# Fitting an antibody to the helices of a DUF1844 protein

The helical surface of this bacterial DUF1844 domain-containing protein poses a mixed chemical problem. Leucine, valine and glycine lie among threonines and charged residues, so a binder must cover nonpolar surface without leaving polar groups buried and unpaired.

Target sequence: MSSGDEKRGETFVMRGEARSASEESISFSTFIVGLGTAVLIHLGGAPNPETGQTEKDLPLARQNLDLLSMLRAKTRGNLTAEEEKLFDGLLADLRLRYVEATKR

Starting antibody Fv: VH: EVQLLESGGGLVQPGGSLRLSCAASGFTWLLSAMSWVRQAPGKGLEWVSSIYVFDPNSYYADSVKGRFTISRDNSKNTLYLQMNSLRAEDTAVYYCARSLYYLGKPYFTFRVWGQGTTVTVSS VL: QAVLTQPASLSASPGASASLTCTLRSGINVGSYYIYWYQQKPGSPPQYLLRYKSDSSKQQGSGVPSRFSGSKDASANAGILLISGLQSEDEADYYCMIGHDNVLVFGGGTKLTVL

In silico complex, binder last:
């Protein structure tokens, strides 16, 4: 029944290889979000992208959260308004999730 | 509970406009890539547009470039699709879907979907 | 030429296996891509099943039974979704998808009937 189903497979020109972030320069916003995702994974809030498993590692989550906190302090005075809003929002969200993950 | 809820669908004449919304709850919004995927009646899935909520990078299917604009409001955890110059072929159920951003690994995994909102473009 | 081609329908018996193919257009090498698979039942949104690039680069979706698996047939330039031990609830539409530079393409879908 393929006749009349002409909308299947709308297409783009595809290059032969999937692109990664390493092929393009990373914005600061993209970089801190990537670190935030690592925190979320170690909090058990998302599956590990390589294993597909959801596992907690609270010491590692805390370590990465402390790294983000250090970066926030060291970037004082050097962020755009949008970068500041993003960074502060991420830290607030991840700190709340960390507290929730440590509760009984 | 993780949820995506679309709204704003309806009946519109060719050449008209609609704005779709997708309200999100229950997951970390700021770490997300959000997408619109549509499905015409009795047809397959078609990706429409994606946006990173944390960076103003947005992407569009050729069939909608210049007519549709994806956007978001991070204070409301809400995704939008402004649809202009609508055509009969834009008739579809429009789903929003969420992916999690991973540094160095741009996975295109739509783990969370809304229930869809129906757009009908007809005279 | 469609970027991804799937057969429109496939039938198989309960307890048997179904092999759903997703063929990439000539000039696009299946080995270079994650093939994402989604299941959709009537009246419902799609659901993520799994992605497969190689045996060392794959992911099963959360809660997806292990009887669903991905592979590739390089000689056919195709991704494959294998469903073993077919059950009546596996009757659904199945879509493959690939992505490149944040541009995504779905296949046309295969309706799987379990008779």

All structures and outcomes here are computed predictions, with no binding measurements behind them. Numbering runs sequentially along each chain and follows no antibody scheme. Antibody residues are labelled heavy or light, and unlabelled residues belong to the target. Each variant is compared with its parent, the best design so far.

## 1. Heavy p.Lys105Val / light p.Val105Thr

Heavy Lys105 in CDR-H3 forms a salt bridge with target Glu50, while light Val105 grazes Phe12. The variant scores below the parent. No reliable binding pose emerges. Valine cannot keep the charge pair, a plausible cost, although the two mutations are not separated.

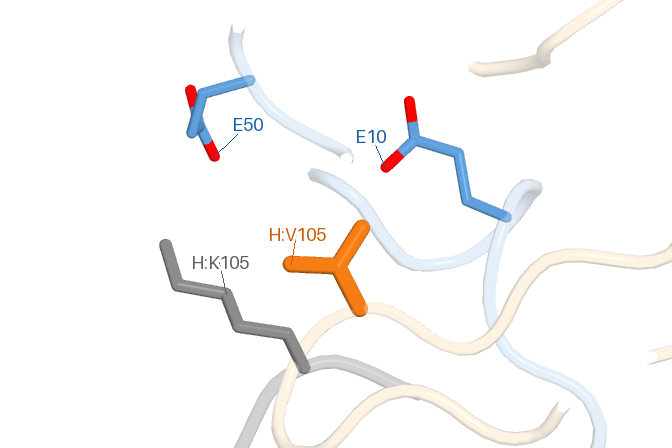
Heavy p.Lys105Val is shown with the old side chain in gray, the new one in orange, and target Glu10 and Glu50 in blue. Only one of the repeated predictions is pictured each time, with dashes for its possible hydrogen bonds; the text counts only contacts that most of the models share.

## 2. Heavy p.Leu31Asp / heavy p.Pro106Arg / light p.Ser32Asn

Heavy Leu31 in CDR-H1 nestles against Val33, Gly36, Leu40 and Leu90. Heavy Pro106 has no stable contact, and light Ser32 brushes Glu17. Predicted affinity falls, and the antibody cannot be placed with confidence. The likeliest culprit is the aspartate, which would have to shed water to enter a nonpolar patch.

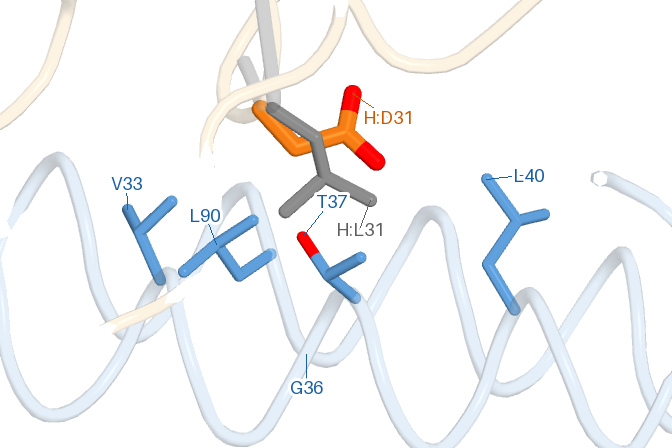
Heavy p.Leu31Asp is laid onto the parent's pose beside target Val33, Gly36, Leu40 and Leu90.

## 3. Heavy p.Phe54Ile / heavy p.Tyr101Ile / heavy p.Pro106Thr

Heavy Phe54 in CDR-H2 covers Thr30, Val33 and Leu86. Heavy Tyr101 lies over Thr30, Val33 and Gly34, with a backbone hydrogen bond to Thr37, while heavy Pro106 lacks a steady partner. The combination is predicted to be deleterious. Its binding geometry is uncertain, but branched side chains may cover this helix less well than the two flat rings.

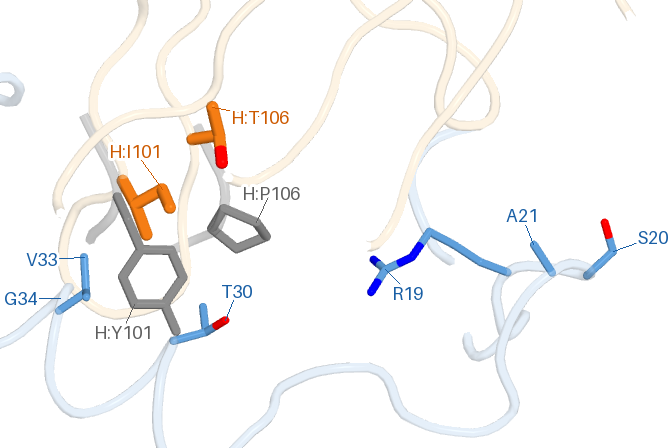
Heavy p.Tyr101Ile / heavy p.Pro106Thr appears with target residues including Arg19, Thr30, Val33 and Gly34.

## 4. Heavy p.Leu31Phe / heavy p.Tyr102Leu

Heavy Leu31 occupies its nonpolar patch. Heavy Tyr102 rests against Thr37, Ile41 and Pro49 and hydrogen-bonds to the Pro47 backbone. This variant scores below the parent and yields no dependable pose. Phenylalanine may crowd the patch, and leucine lacks tyrosine's ring and hydroxyl; either could be responsible.

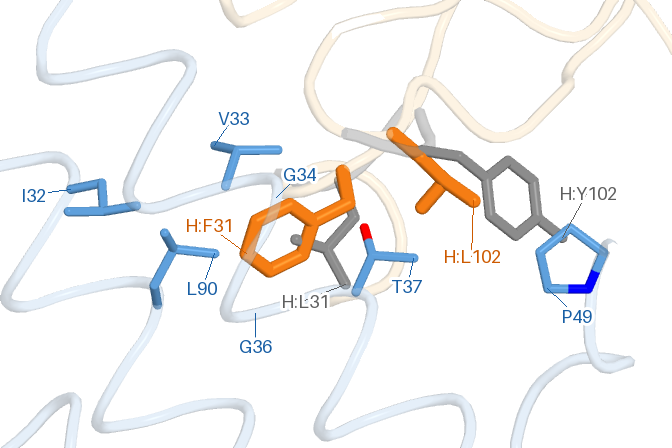
Heavy p.Leu31Phe / heavy p.Tyr102Leu is superposed on the parent's pose near target Val33, Thr37, Pro49 and Leu90.

## 5. Heavy p.Thr28Ile / heavy p.Asn57Lys

Heavy Thr28 in CDR-H1 only skims Leu40, Asp93 and Arg97, and heavy Asn57 in CDR-H2 makes no lasting contact. Predicted affinity rises sharply, and this variant becomes the parent.

In a shifted pose, heavy Ile28 settles against Asp93 and Arg97, while heavy Lys57 has no steady partner. Even charged residues offer methylene groups for packing, which may explain why isoleucine suits this spot. The gain nevertheless belongs to the pair.

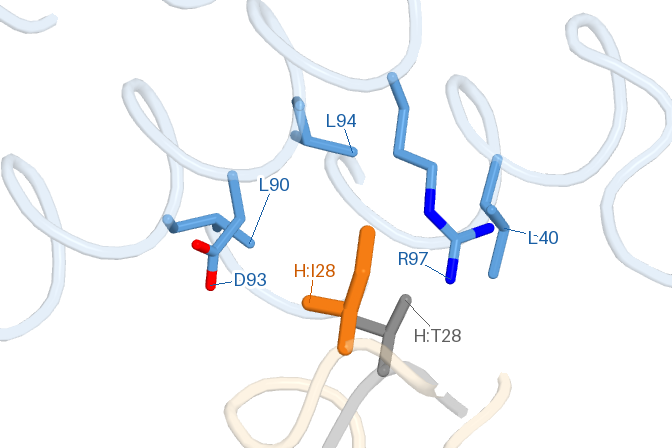
Heavy p.Thr28Ile is drawn with target Leu40, Leu90, Asp93, Leu94 and Arg97.

## 6. Heavy p.Ser99Ala / heavy p.Tyr101Phe / light p.Tyr33His

Heavy Tyr101 still covers Thr30, Val33 and Gly34, whereas heavy Ser99 and light Tyr33 have no stable contacts in this parent. The variant scores above it, and all three mutations are carried forward.

The pose moves, but heavy Phe101 keeps the same packing and the backbone bond to Thr37, suggesting that the hydroxyl is dispensable. Heavy Ala99 stays unengaged, and light His33 grazes Glu17. These contacts do not reveal which mutation helps.

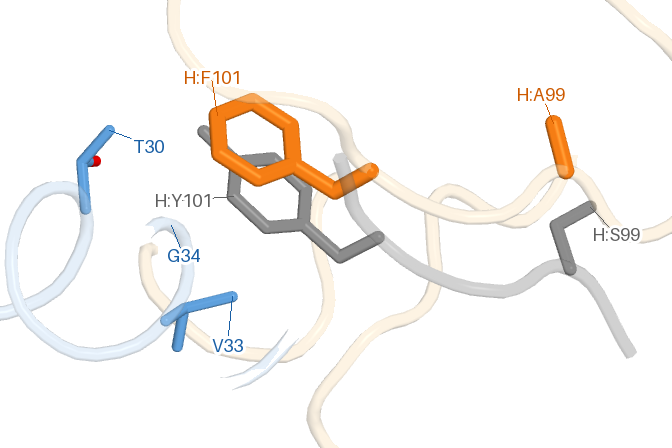
Heavy p.Ser99Ala / heavy p.Tyr101Phe is shown with target Thr30, Val33 and Gly34.

## 7. Heavy p.Tyr107Trp / heavy p.Arg111Leu / light p.Val105Glu

Heavy Tyr107 leans on Pro49 and hydrogen-bonds to Glu50. Heavy Arg111 brushes Pro47, and light Val105 now has no steady partner. Predicted affinity falls.

None of the new residues holds a contact. As the antibody shifts, heavy Asp55 meets Ser29, but heavy Leu30 loses Leu90. The bulkier tryptophan may fit poorly against the target loop.

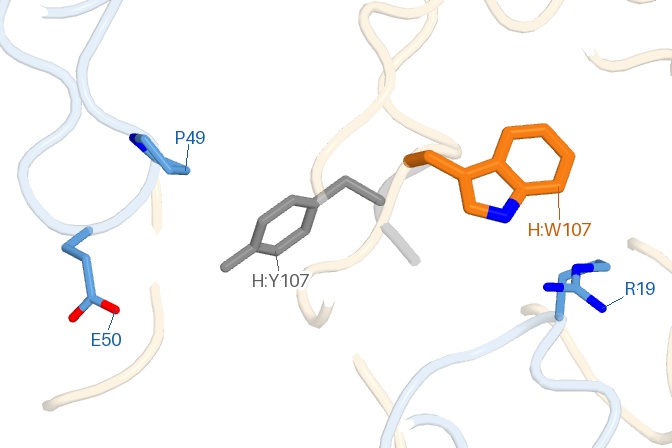
Heavy p.Tyr107Trp appears with target Arg19, Pro49 and Glu50.

## 8. Light p.Tyr34Asn

Light Tyr34 in CDR-L1 lies against Glu17 and makes a backbone hydrogen bond with it. The mutation is predicted to be deleterious.

Asparagine keeps neither interaction, and the pose changes. New contacts form with Asn48 and Glu50, but heavy Leu100, heavy Phe101 and heavy Leu103 lose Leu40, Gly34 and Ile26, respectively. The tyrosine may therefore help orient CDR-H3 over the helix.

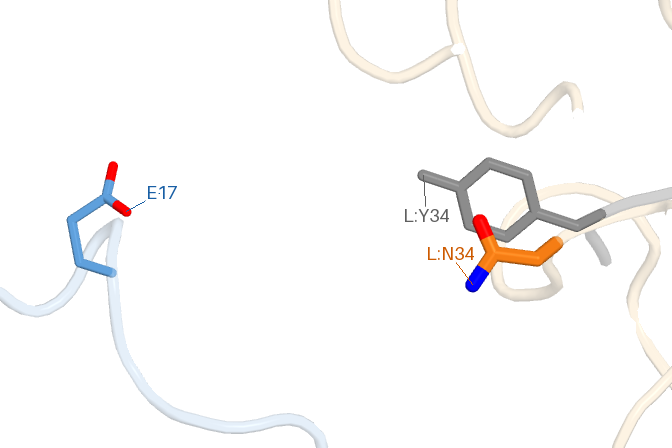
Light p.Tyr34Asn is drawn with target Glu17.

## 9. Heavy p.Phe27Gln / heavy p.Pro106Asp / light p.Val105Gln

Heavy Phe27 just reaches Arg97, heavy Pro106 grazes Glu17, and light Val105 has no lasting contact. The variant scores far below the parent.

In the altered pose, heavy Gln27 skims Asp93 and Arg97, and the other two lack steady partners. Such small contact changes do not explain the loss. Removing phenylalanine might disturb the shape of CDR-H1, but that mutation is not isolated.

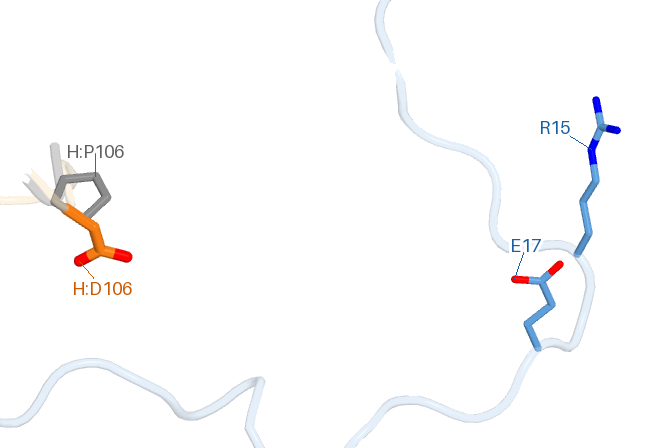
Heavy p.Pro106Asp is shown with target Arg15 and Glu17.

## 10. Heavy p.Phe101Glu

Heavy Phe101 spreads over Thr30, Val33 and Gly34, with its backbone bonded to Thr37. Predicted affinity falls steeply, and no trustworthy pose remains.

Here a single mutation is responsible. Glycine leaves a shallow space on a helix that a ring can cover, whereas glutamate brings a charge that is costly to bury. This interpretation also fits the tolerance of tyrosine and the decline of the isoleucine-containing variant.

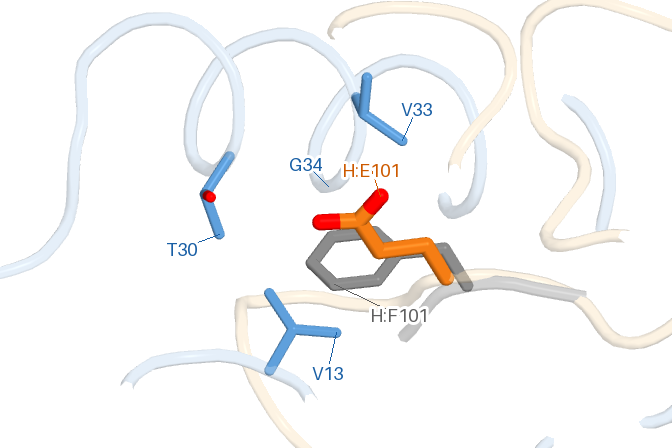
Heavy p.Phe101Glu appears with target Val13, Thr30, Val33 and Gly34.

## 11. Heavy p.Lys57Thr / light p.Tyr34Trp / light p.Asp101Asn

Heavy Lys57 now brushes Glu24, light Tyr34 engages Glu17, and light Asp101 grazes Thr11. Together the mutations are predicted to be deleterious.

The antibody shifts, and all three positions lose their contacts. Removing a positive charge near Glu24 may matter. So may replacing light Tyr34, since tryptophan, like asparagine, fails to retain Glu17.

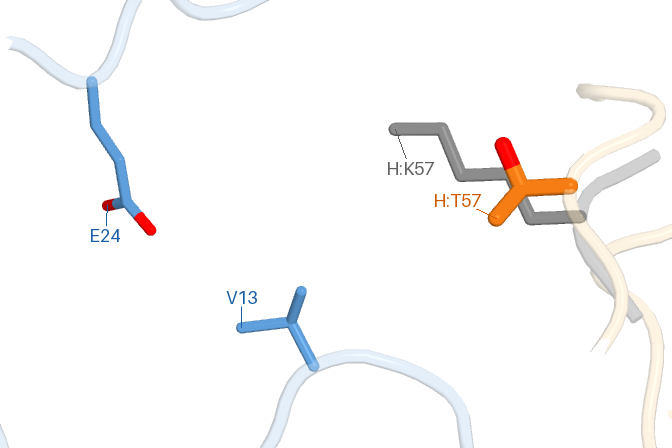
Heavy p.Lys57Thr is drawn with target Val13 and Glu24.

## 12. Light p.Asp101Ser

Light Asp101 in CDR-L3 makes only glancing contact with Thr11. The change is predicted to be neutral, so the parent stays. Serine finds no steady partner, suggesting that the original contact contributes little.

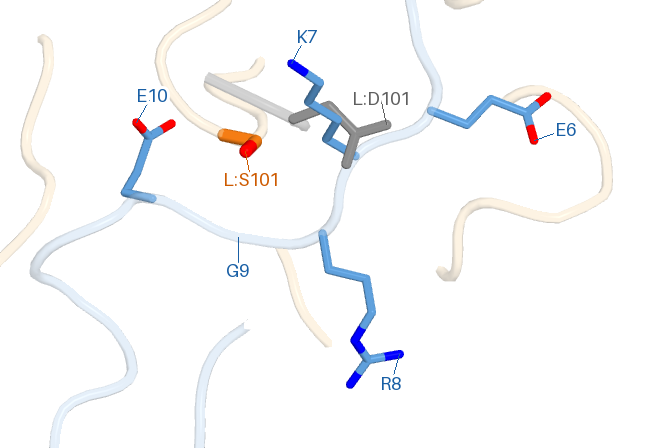
Light p.Asp101Ser is shown with the target segment from Glu6 to Glu10.

## 13. Heavy p.Ala33Ile / heavy p.Phe110Leu / heavy p.Arg111Asp

Heavy Ala33 in CDR-H1 and heavy Phe110 in CDR-H3 have no stable target contacts, while heavy Arg111 skims Pro47. Predicted affinity rises, making this the new parent.

The pose shifts, yet none of the replacements engages the target, so their contacts cannot explain the gain. They may instead adjust how the binding loops are supported.

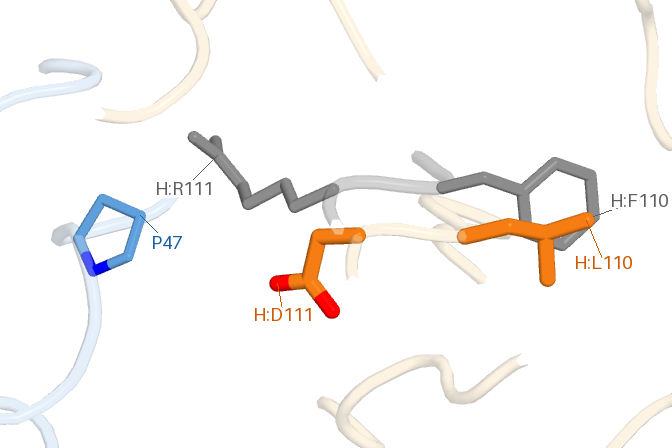
Heavy p.Phe110Leu / heavy p.Arg111Asp appears with target Pro47.

## 14. Heavy p.Leu30Tyr

Heavy Leu30 in CDR-H1 fits against Leu86, Gly89 and Leu90. The variant scores below the parent. Tyrosine retains Leu86 and Gly89 but loses Leu90 as the pose moves. Its long, rigid side chain probably matches this surface less closely than branched leucine does.

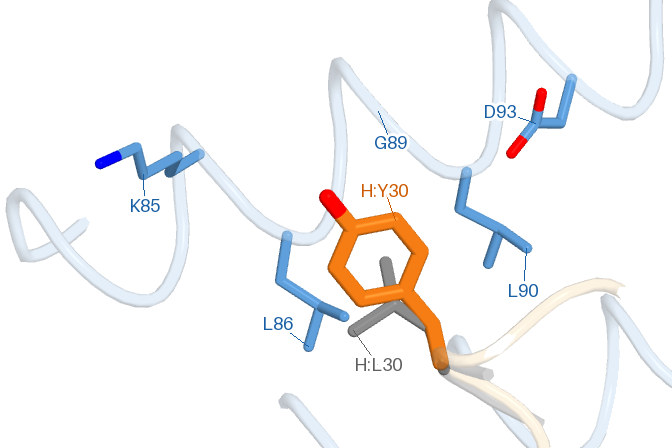
Heavy p.Leu30Tyr is drawn with target Lys85, Leu86, Gly89, Leu90 and Asp93.

## 15. Light p.His33Val

Light His33 in CDR-L1 now brushes Phe12. Predicted affinity is essentially unchanged, and the parent is retained. The pose shifts and valine makes no lasting contact, so this side chain seems to contribute little.

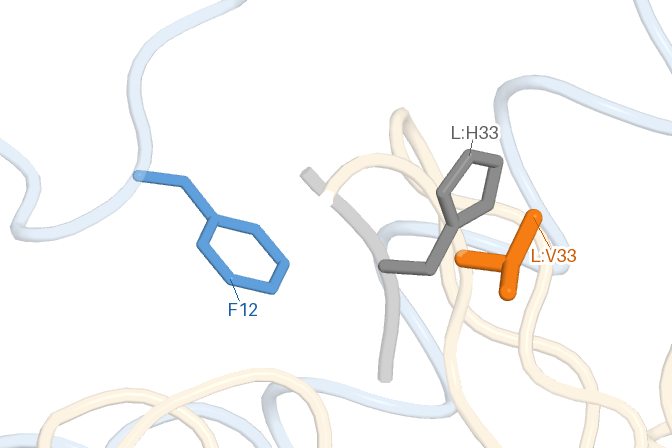
Light p.His33Val is shown with target Phe12.

## 16. Heavy p.Pro106Asp

Heavy Pro106 in CDR-H3 has no steady target contact in this parent. The mutation is predicted to be beneficial and is kept.

Aspartate also lacks a partner, but the pose adjusts and neighbouring heavy Lys105 gains packing against Pro49. Releasing proline's backbone constraint may let the loop settle. Variants 2, 3 and 9 also replace this proline, the last with aspartate, so their other mutations or different parents presumably account for their declines.

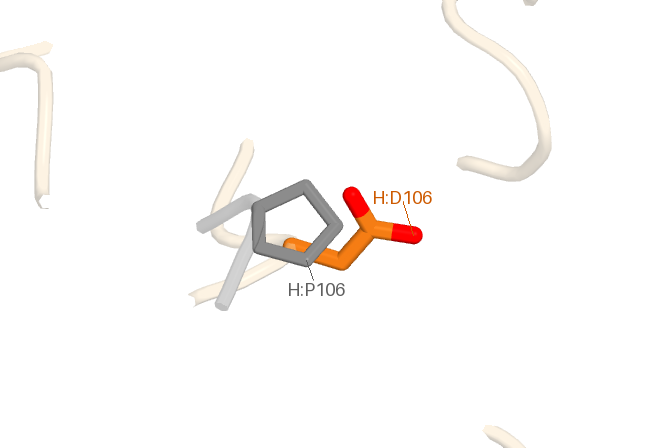
Heavy p.Pro106Asp is shown with no target residue close enough to draw.

## What the target favors

Variant 16 is the best design overall and scores far above the starting antibody.

Final sequence: VH: EVQLLESGGGLVQPGGSLRLSCAASGFIWLLSIMSWVRQAPGKGLEWVSSIYVFDPKSYYADSVKGRFTISRDNSKNTLYLQMNSLRAEDTAVYYCARALFYLGKDYFTLDVWGQGTTVTVSS VL: QAVLTQPASLSASPGASASLTCTLRSGINVGSHYIYWYQQKPGSPPQYLLRYKSDSSKQQGSGVPSRFSGSKDASANAGILLISGLQSEDEADYYCMIGHDNVLVFGGGTKLTVL

It carries heavy p.Thr28Ile/p.Ala33Ile/p.Asn57Lys/p.Ser99Ala/p.Tyr101Phe/p.Pro106Asp/p.Phe110Leu/p.Arg111Asp and light p.Tyr33His. The heavy chain dominates its confidently modelled interface, with the light chain contributing through framework residue light Gln59 against Pro47.

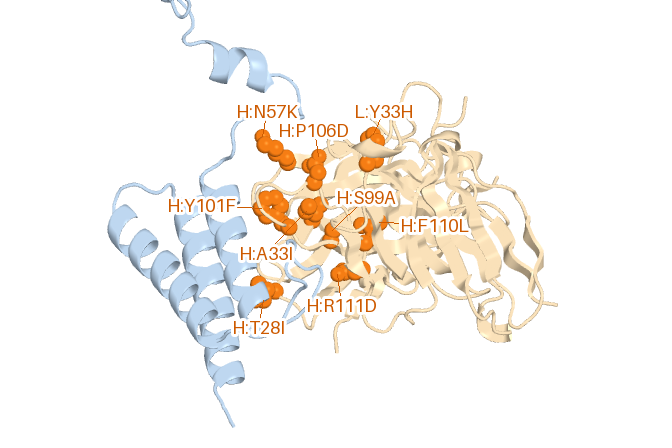
The final complex shows the target in pale blue, the antibody in pale orange, and side chains that differ from the start as orange spheres.

The predictions favor a nonpolar centre with closely matched shapes. Aliphatic heavy Ile28 meets Asp93 and Arg97, while heavy Leu30 and heavy Leu31 cover the surface around Leu90. Heavy Leu100 and heavy Leu103 extend this packing to Leu40 and Ile26. Aromatic rings at heavy positions 54, 101 and 102 cover the helix from Thr30 to Ile41, and heavy Tyr107 rests on Pro49.

Around that centre, the model favors complementary polar groups. Heavy Lys57 pairs with Glu24 and heavy Lys105 with Glu50. Hydrogen bonds join heavy Asp55 to Thr30, heavy Tyr102 to the Pro47 backbone, and the backbones of heavy Gly26 and heavy Phe101 to Arg97 and Thr37, respectively.

The clearest predicted liabilities, each tested alone, are glutamate at heavy 101, tyrosine at heavy 30 and asparagine at light 34. Combined mutations more tentatively advise against charge or extra bulk at heavy 31, and against removing heavy Phe27, heavy Lys105 or the contacting aromatic rings.